User: The target is a DUF3144 domain-containing protein, possibly just one domain of it, and the binder is an antibody Fv.

Target sequence: MEVTNEEPEQTTGLTQGDLAMAAYALAETFNSYLEQYEAEDYGELSKEQMESSMDSLRTAFSKFDAILKAMKPQEEE

Starting Fv: VH: DVQLQESGPSLVKPSQTLSLTCSVTGDSITSQDWSWIRKFPGNRLEYMGYVEKDGGTFYNPSLKSRISITRDTSKNQYYLDLNSVTTEDTATYYCANKRLEYWGQGTLVTVSA VL: DIVLTQSPATLSVTPGNSVSLSCRASQSVYFFLHWYQQKSHESPRLLIKYIKKRMSGIPSRFSGSGSGTDFTLSINSVETEDFGMYFCQQSLTDNNTFGGGTKLEIK

Predicted starting complex, target first:
Amino acid sequence: MEVTNEEPEQTTGLTQGDLAMAAYALAETFNSYLEQYEAEDYGELSKEQMESSMDSLRTAFSKFDAILKAMKPQEEE
Amino acid sequence: DVQLQESGPSLVKPSQTLSLTCSVTGDSITSQDWSWIRKFPGNRLEYMGYVEKDGGTFYNPSLKSRISITRDTSKNQYYLDLNSVTTEDTATYYCANKRLEYWGQGTLVTVSA
Amino acid sequence: DIVLTQSPATLSVTPGNSVSLSCRASQSVYFFLHWYQQKSHESPRLLIKYIKKRMSGIPSRFSGSGSGTDFTLSINSVETEDFGMYFCQQSLTDNNTFGGGTKLEIK
């Protein structure tokens, strides 16, 4: 990992826009799974597998969200 | 119906370890993730942490050097250990599932000399 | 930590009237916001999850609204069994946090 720059884009090639799109996709997938879970429609998953998947999606989303919030100046939220 | 019941001492001396048990009935503890929450005098709630169905844990950073959450699947119980307690750890302690849908009735633990 | 600020701290109401309880987050928690009721000598009871999804058995007079950082629990036509404490809670992060609570009491 490159340690020379202040901004993630310069070290990884990932833009703030890329990270925002990934976060959006995770949140949309979580919401879709939540609707299926509430309808008791787990498809090919067990209830436990659906719960685990939803928690993994939430966790990943939370990490991307934390990165995005750290990239923005406080006044520009 | 899932039911949770806290048990343990109601009085603990400063510097000792507070140890509580949550007994779960109506479901296997390996089917969900389980948590501990406490409520201080003055109605402030604090999420302490959880243990996952696969044995992983999360601990509130304010407690991470002092807290341990474990379980015994053969007894269908999970446990809270809080080390080096002070009077500021006086609270009502609740066990609950991770999603906070099912709560025990709570047990008051007083930390006093 | 994500701070949840509830207001007012105490809300006095005559049964039959409607009230709104506020919860504001120090940063966006998106839809990961939940509401609990705790009556004297009882454990907290989950009322509403994900802003507006009422739990089974919760009367329709309870409803939730809001988004992002600003959330409201509404109780239409308050009944005597509704008095007690109300807490919001965020689950966006593993380090869940609760609001300081609003006490709903008889006027």

Where is the site?

Advisor: It is largely helical, with hydrophobic Phe30, Leu34 and Phe61 among charged residues such as Glu38, Asp55, Arg58 and Asp65. Binder residues carry VH or VL and are numbered sequentially along each chain; unlabelled residues are the target's. Every structure and binding effect here is computed, not measured.

User: The starting design is our reference. VH Arg99 forms a salt bridge with Glu51, VL Phe31 touches Phe30, and VL Leu92 rests on Phe61 and Ser62. Is VH R99I + VL F31N + VL L92V predicted to outperform it?

Advisor: No, they perform alike. In a shifted pose, VH Ile99 contacts Glu51 and Asp55, VL Asn31 hydrogen-bonds to the target's Asn31, and VL Val92 keeps only a backbone hydrogen bond, to Ser62. Gains and losses may cancel.

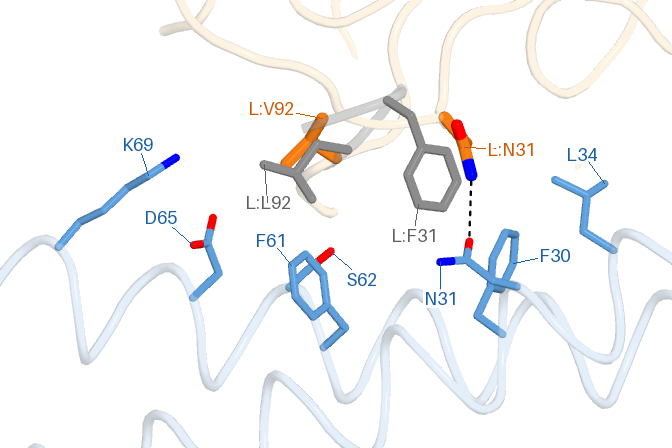
VL L92V and F31N near Phe30, Asn31, Phe61 and Ser62, with old side chains gray, new ones orange and target residues blue. In every panel, a dashed line is a polar contact in that particular model; a bond that most other predictions lack is treated as absent in the text.

User: VL Lys52 has no steady target contact. Quick check on VL K52H: predicted gain, loss, or wash?

Advisor: Wash. Histidine makes no lasting contact either, which probably explains it.

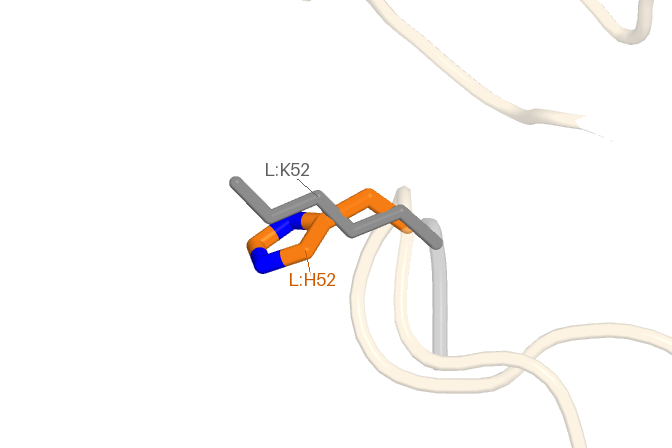
VL K52H, with no target residue close enough to draw.

User: VH Lys98 pairs with Asp55, VL Ser91 grazes Arg58, and VL Leu92 lies against Phe61 and Ser62. Is looser binding expected after VH K98Q + VL S91E + VL L92Q?

Advisor: Yes, much looser, with no reliable pose. Losing a salt bridge and making a hydrophobic contact polar could both hurt, but the mutations cannot be separated.

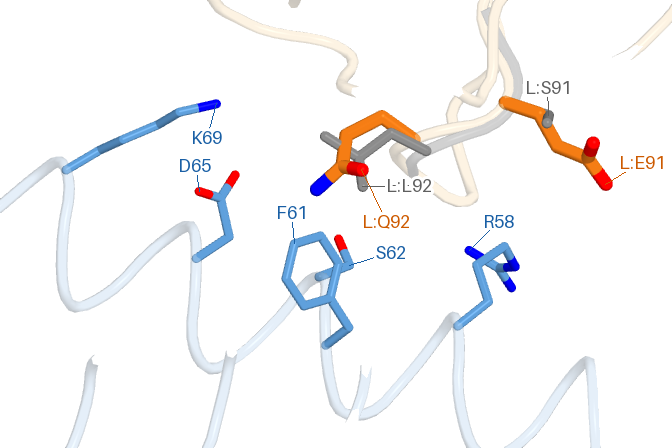
VL L92Q and S91E laid onto the reference pose, near Arg58, Phe61 and Ser62.

User: VL Tyr30 touches Phe61 and hydrogen-bonds to Asp65. Does VL Y30I beat the reference in the predictions?

Advisor: No, they are about level. The pose shifts, and isoleucine keeps Phe61 but loses Asp65, suggesting that this hydrogen bond is dispensable.

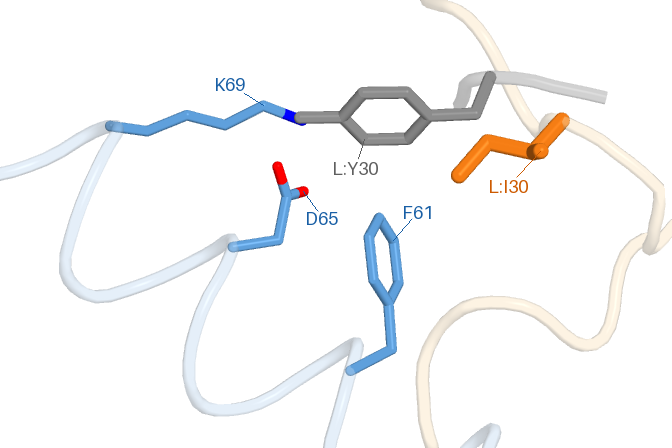
VL Y30I near Phe61, Asp65 and Lys69.

User: VL Asp94 forms a salt bridge with Arg58 and sits near the like-charged Asp55. Is VL D94Y a computed gain, loss, or wash?

Advisor: A large loss, and no convincing pose emerges. Tyrosine is bulky and uncharged, so the pairing with Arg58 probably matters more than any repulsion from Asp55.

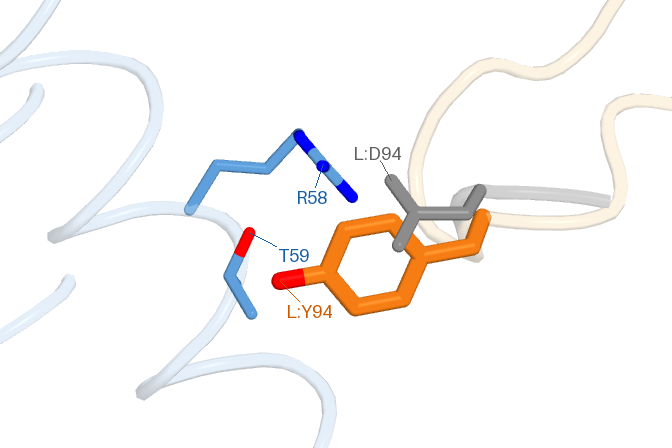
VL D94Y laid onto the reference pose, near Arg58 and Thr59.

User: VH Arg99 pairs with Glu51, VL Gln27 hydrogen-bonds to Lys69, and VL Tyr30 meets Phe61 and Asp65. Should we expect a weaker hold after VH R99Y + VL Q27Y + VL Y30I?

Advisor: No, about the same. With the pose shifted, VH Tyr99 rests on Asp55 and VL Ile30 on Phe61. VL Tyr27 touches Lys69 and takes over the hydrogen bond to Asp65, so these contacts seem replaceable.

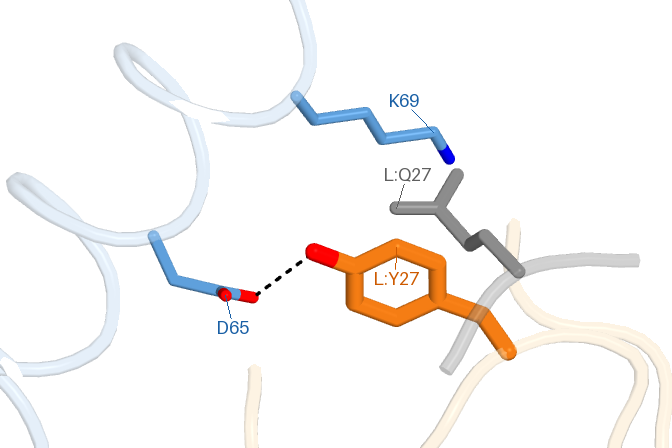
VL Q27Y near Asp65 and Lys69.

User: Back to VL Tyr30, against Phe61 and Asp65. Is VL Y30R predicted to outperform the reference?

Advisor: No, it underperforms. Arginine touches Phe61 but forms no salt bridge with Asp65 here, and the shifted pose rearranges the VH salt bridges. A positive charge may sit poorly between Phe61 and nearby Lys69.

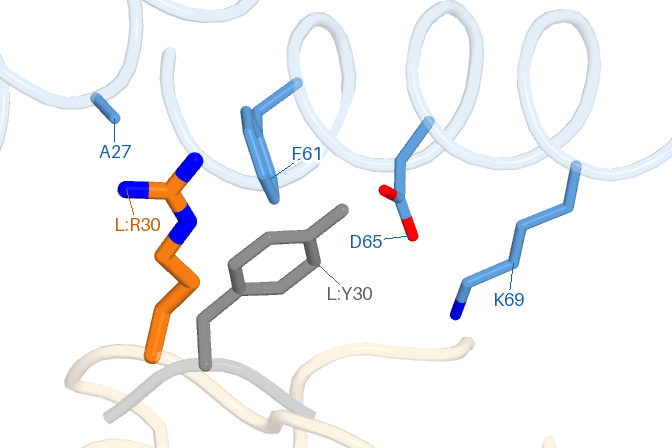
VL Y30R near Phe61, Asp65 and Lys69.

User: VL Lys49, in the framework, forms a salt bridge with Glu38. What is the prediction for VL K49R: gain, loss, or wash?

Advisor: Gain, and this becomes the reference. Arginine keeps the bridge, while VH Lys53 gains a hydrogen bond to Ser52. The longer reach and broader charged group of arginine may suit Glu38 better.

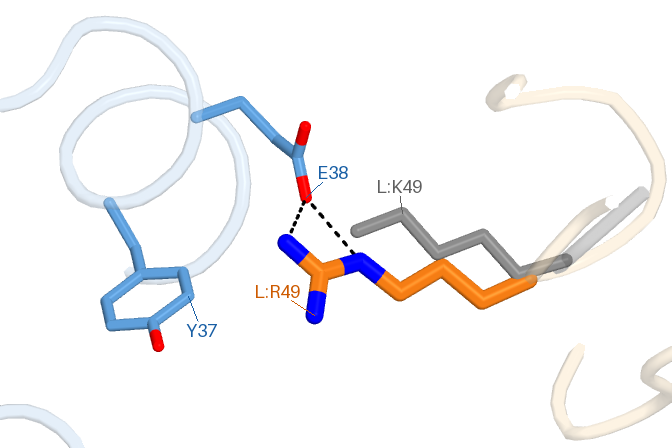
VL K49R near Tyr37 and Glu38.

User: VL Leu92 contacts Phe61 and Ser62, with backbone hydrogen bonds to Arg58 and Ser62. Is binding modelled as less tight after VL L92Y?

Advisor: Yes, far less tight, with no dependable pose. The larger ring may not fit with its neighbors as they stand.

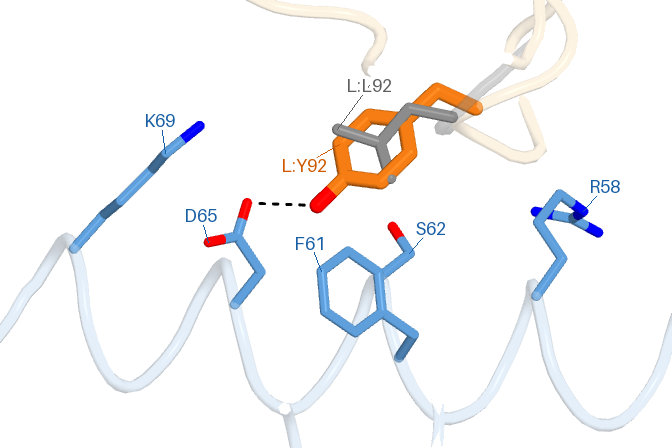
VL L92Y near Arg58, Phe61, Ser62 and Asp65.

User: VL Tyr50 covers Phe30 and Leu34, VL Leu92 touches Phe61 and Ser62, and VL Asp94 pairs with Arg58. Is VL Y50N + L92Q + D94E expected to beat the reference?

Advisor: No, it falls far behind and finds no clear pose. Glutamate keeps the charge, so stripping away hydrophobic packing is a plausible cause, though none of these mutations is isolated.

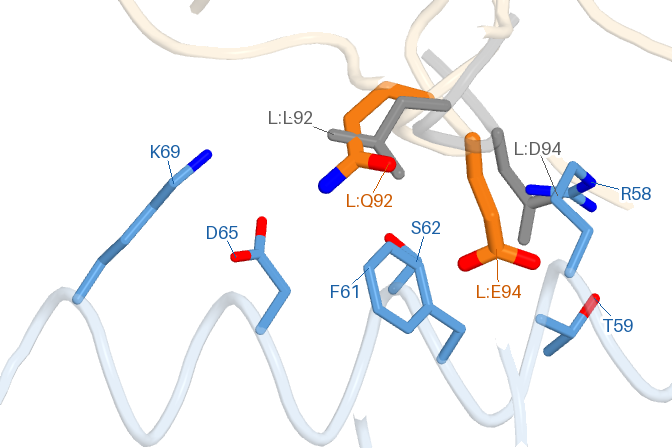
VL L92Q and D94E laid onto the reference pose, near Arg58, Phe61 and Ser62.

User: VH Phe58 has no stable contact, VL Arg49 pairs with Glu38, and VL Leu92 meets Phe61 and Ser62. VH F58Y + VL R49K + VL L92F: predicted gain, loss, or wash?

Advisor: A large loss. VH Tyr58 stays out of contact, and VL Lys49 loses Glu38. VL Phe92 keeps leucine's contacts and adds Asp65, so extra contact is no guarantee. Undoing the earlier arginine gain probably contributes.

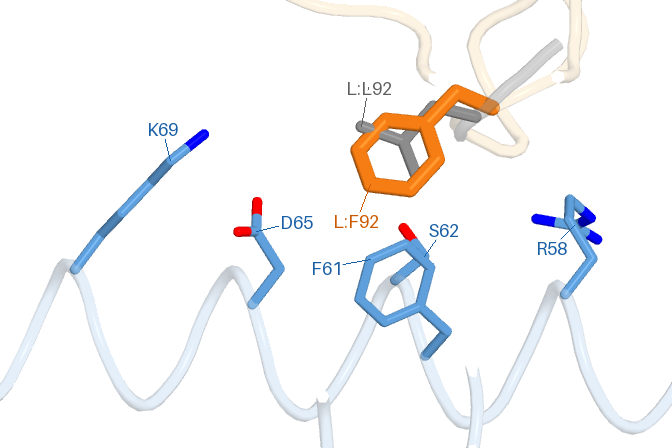
VL L92F near Arg58, Phe61, Ser62 and Asp65.

User: VL Tyr30 touches Phe61 and Asp65, VL Arg49 holds Glu38, and VL Leu92 lies on Phe61 and Ser62. Does predicted binding weaken after VL Y30R + R49K + L92F?

Advisor: Yes, greatly. VL Arg30 does bridge to Asp65 this time, and VL Phe92 reaches it too, but VL Lys49 only brushes Glu38. The first two mutations each go in a direction already disfavored, so phenylalanine's share is unclear.

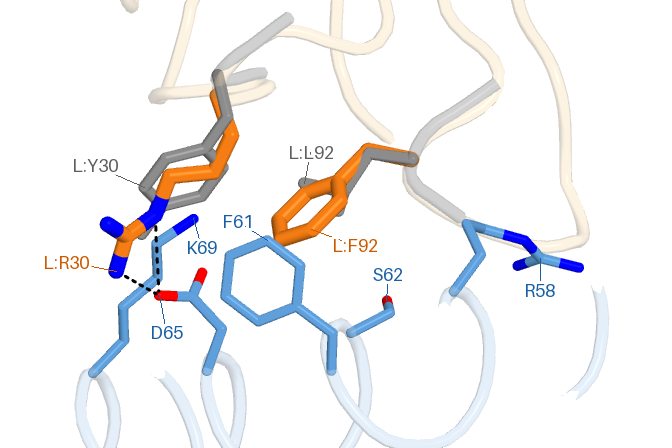
VL L92F and Y30R near Phe61, Ser62 and Asp65.

User: VL Tyr50 lies across Phe30 and Leu34. Does VL Y50P outperform the reference in the models?

Advisor: No, it does far worse, with no trustworthy pose. Proline removes the aromatic cover from this hydrophobic patch and may also distort the loop.

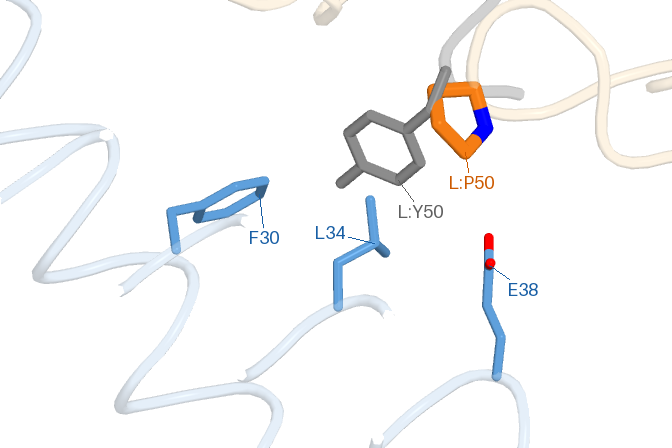
VL Y50P near Phe30, Leu34 and Glu38.

User: VL Phe31 touches Phe30 and Asn31; VL Phe32 touches Phe30, Arg58 and Phe61; VL Leu92 touches Phe61 and Ser62. Is VL F31W + F32W + L92Y a computed gain, loss, or wash?

Advisor: Gain, and all three carry forward into the new reference. VL Trp31 extends to Ala27 and Leu34, VL Trp32 keeps its predecessor's partners, and VL Tyr92 adds a hydrogen bond to Asp65. VL Tyr50 also reaches Tyr37. Since VL L92Y alone is predicted to be very damaging, the tryptophans may seat the loops so that tyrosine fits, but no single mutation can take the credit.

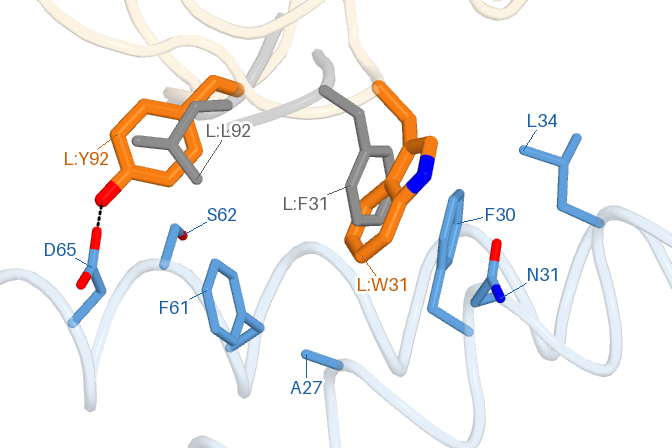
VL L92Y and F31W near Ala27, Phe30, Leu34, Phe61 and Asp65.

User: VL Tyr30 still contacts Phe61 and Asp65. Is the target expected to be held less tightly after VL Y30L?

Advisor: No, about equally tightly, so the reference stays. Like isoleucine, leucine keeps only Phe61, while VL Tyr92 gains a hydrogen bond to Lys69. Hydrophobic contact seems sufficient here.

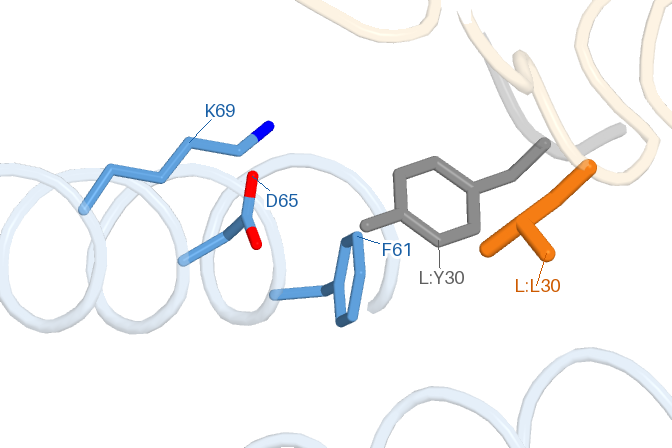
VL Y30L near Phe61, Asp65 and Lys69.

User: VL Tyr30 and VL Tyr92 both touch Phe61 and hydrogen-bond to Asp65, while VL Tyr50 spans Phe30, Leu34, Tyr37 and Met54. Is VL Y30K + Y50F + Y92H predicted to beat the reference?

Advisor: No, it is far worse, and the pose is uncertain. Lysine may share arginine's difficulty at VL position 30, but three tyrosines change together, so the cause is unresolved.

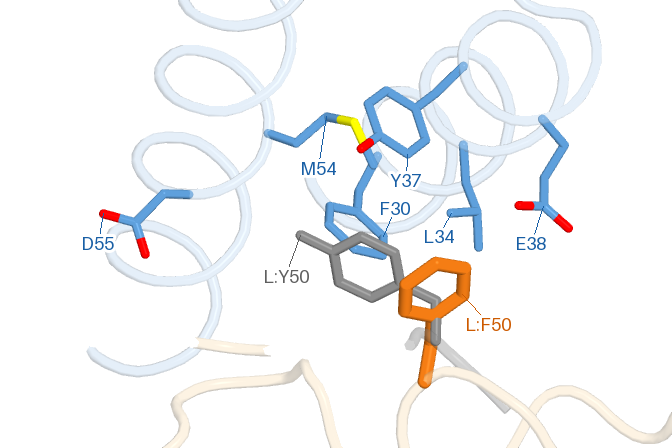
VL Y50F near Phe30, Leu34, Tyr37 and Met54.

User: Which design is best overall?

Advisor: The one carrying VL F31W + F32W + K49R + L92Y. Its interface is confidently modelled, and it is predicted to bind far better than the start.

Final Fv: VH: DVQLQESGPSLVKPSQTLSLTCSVTGDSITSQDWSWIRKFPGNRLEYMGYVEKDGGTFYNPSLKSRISITRDTSKNQYYLDLNSVTTEDTATYYCANKRLEYWGQGTLVTVSA VL: DIVLTQSPATLSVTPGNSVSLSCRASQSVYWWLHWYQQKSHESPRLLIRYIKKRMSGIPSRFSGSGSGTDFTLSINSVETEDFGMYFCQQSYTDNNTFGGGTKLEIK

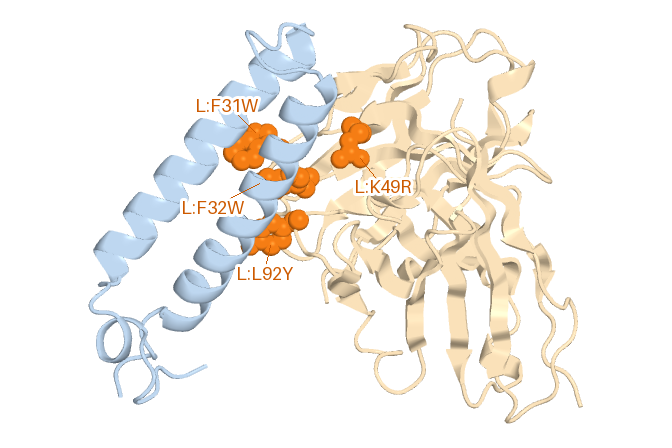
The whole final complex, with the target pale blue, the binder pale orange and side chains that differ from the start as orange spheres.

User: What does this target want from a binder?

Advisor: The predictions favor a broad aromatic surface, supplied by VL, over Phe30, Leu34 and Phe61. That means Tyr50 together with Trp31, Trp32 and Tyr92, the last three supported only as a set. They also favor VL Asp94 opposite Arg58, and arginine over lysine at VL position 49, although its Glu38 bridge is not among the final design's steady contacts.

VL position 30 accepts tyrosine, isoleucine or leucine against Phe61. VL positions 27 and 52 and VH position 99 appear tolerant of the changes tried.

The models argue against a positive charge at VL position 30, proline at VL position 50, tyrosine in place of VL Asp94, and tyrosine at VL position 92 without the neighboring tryptophans. Glutamine or histidine at VL position 92 is also suspect, though each appears only alongside other mutations.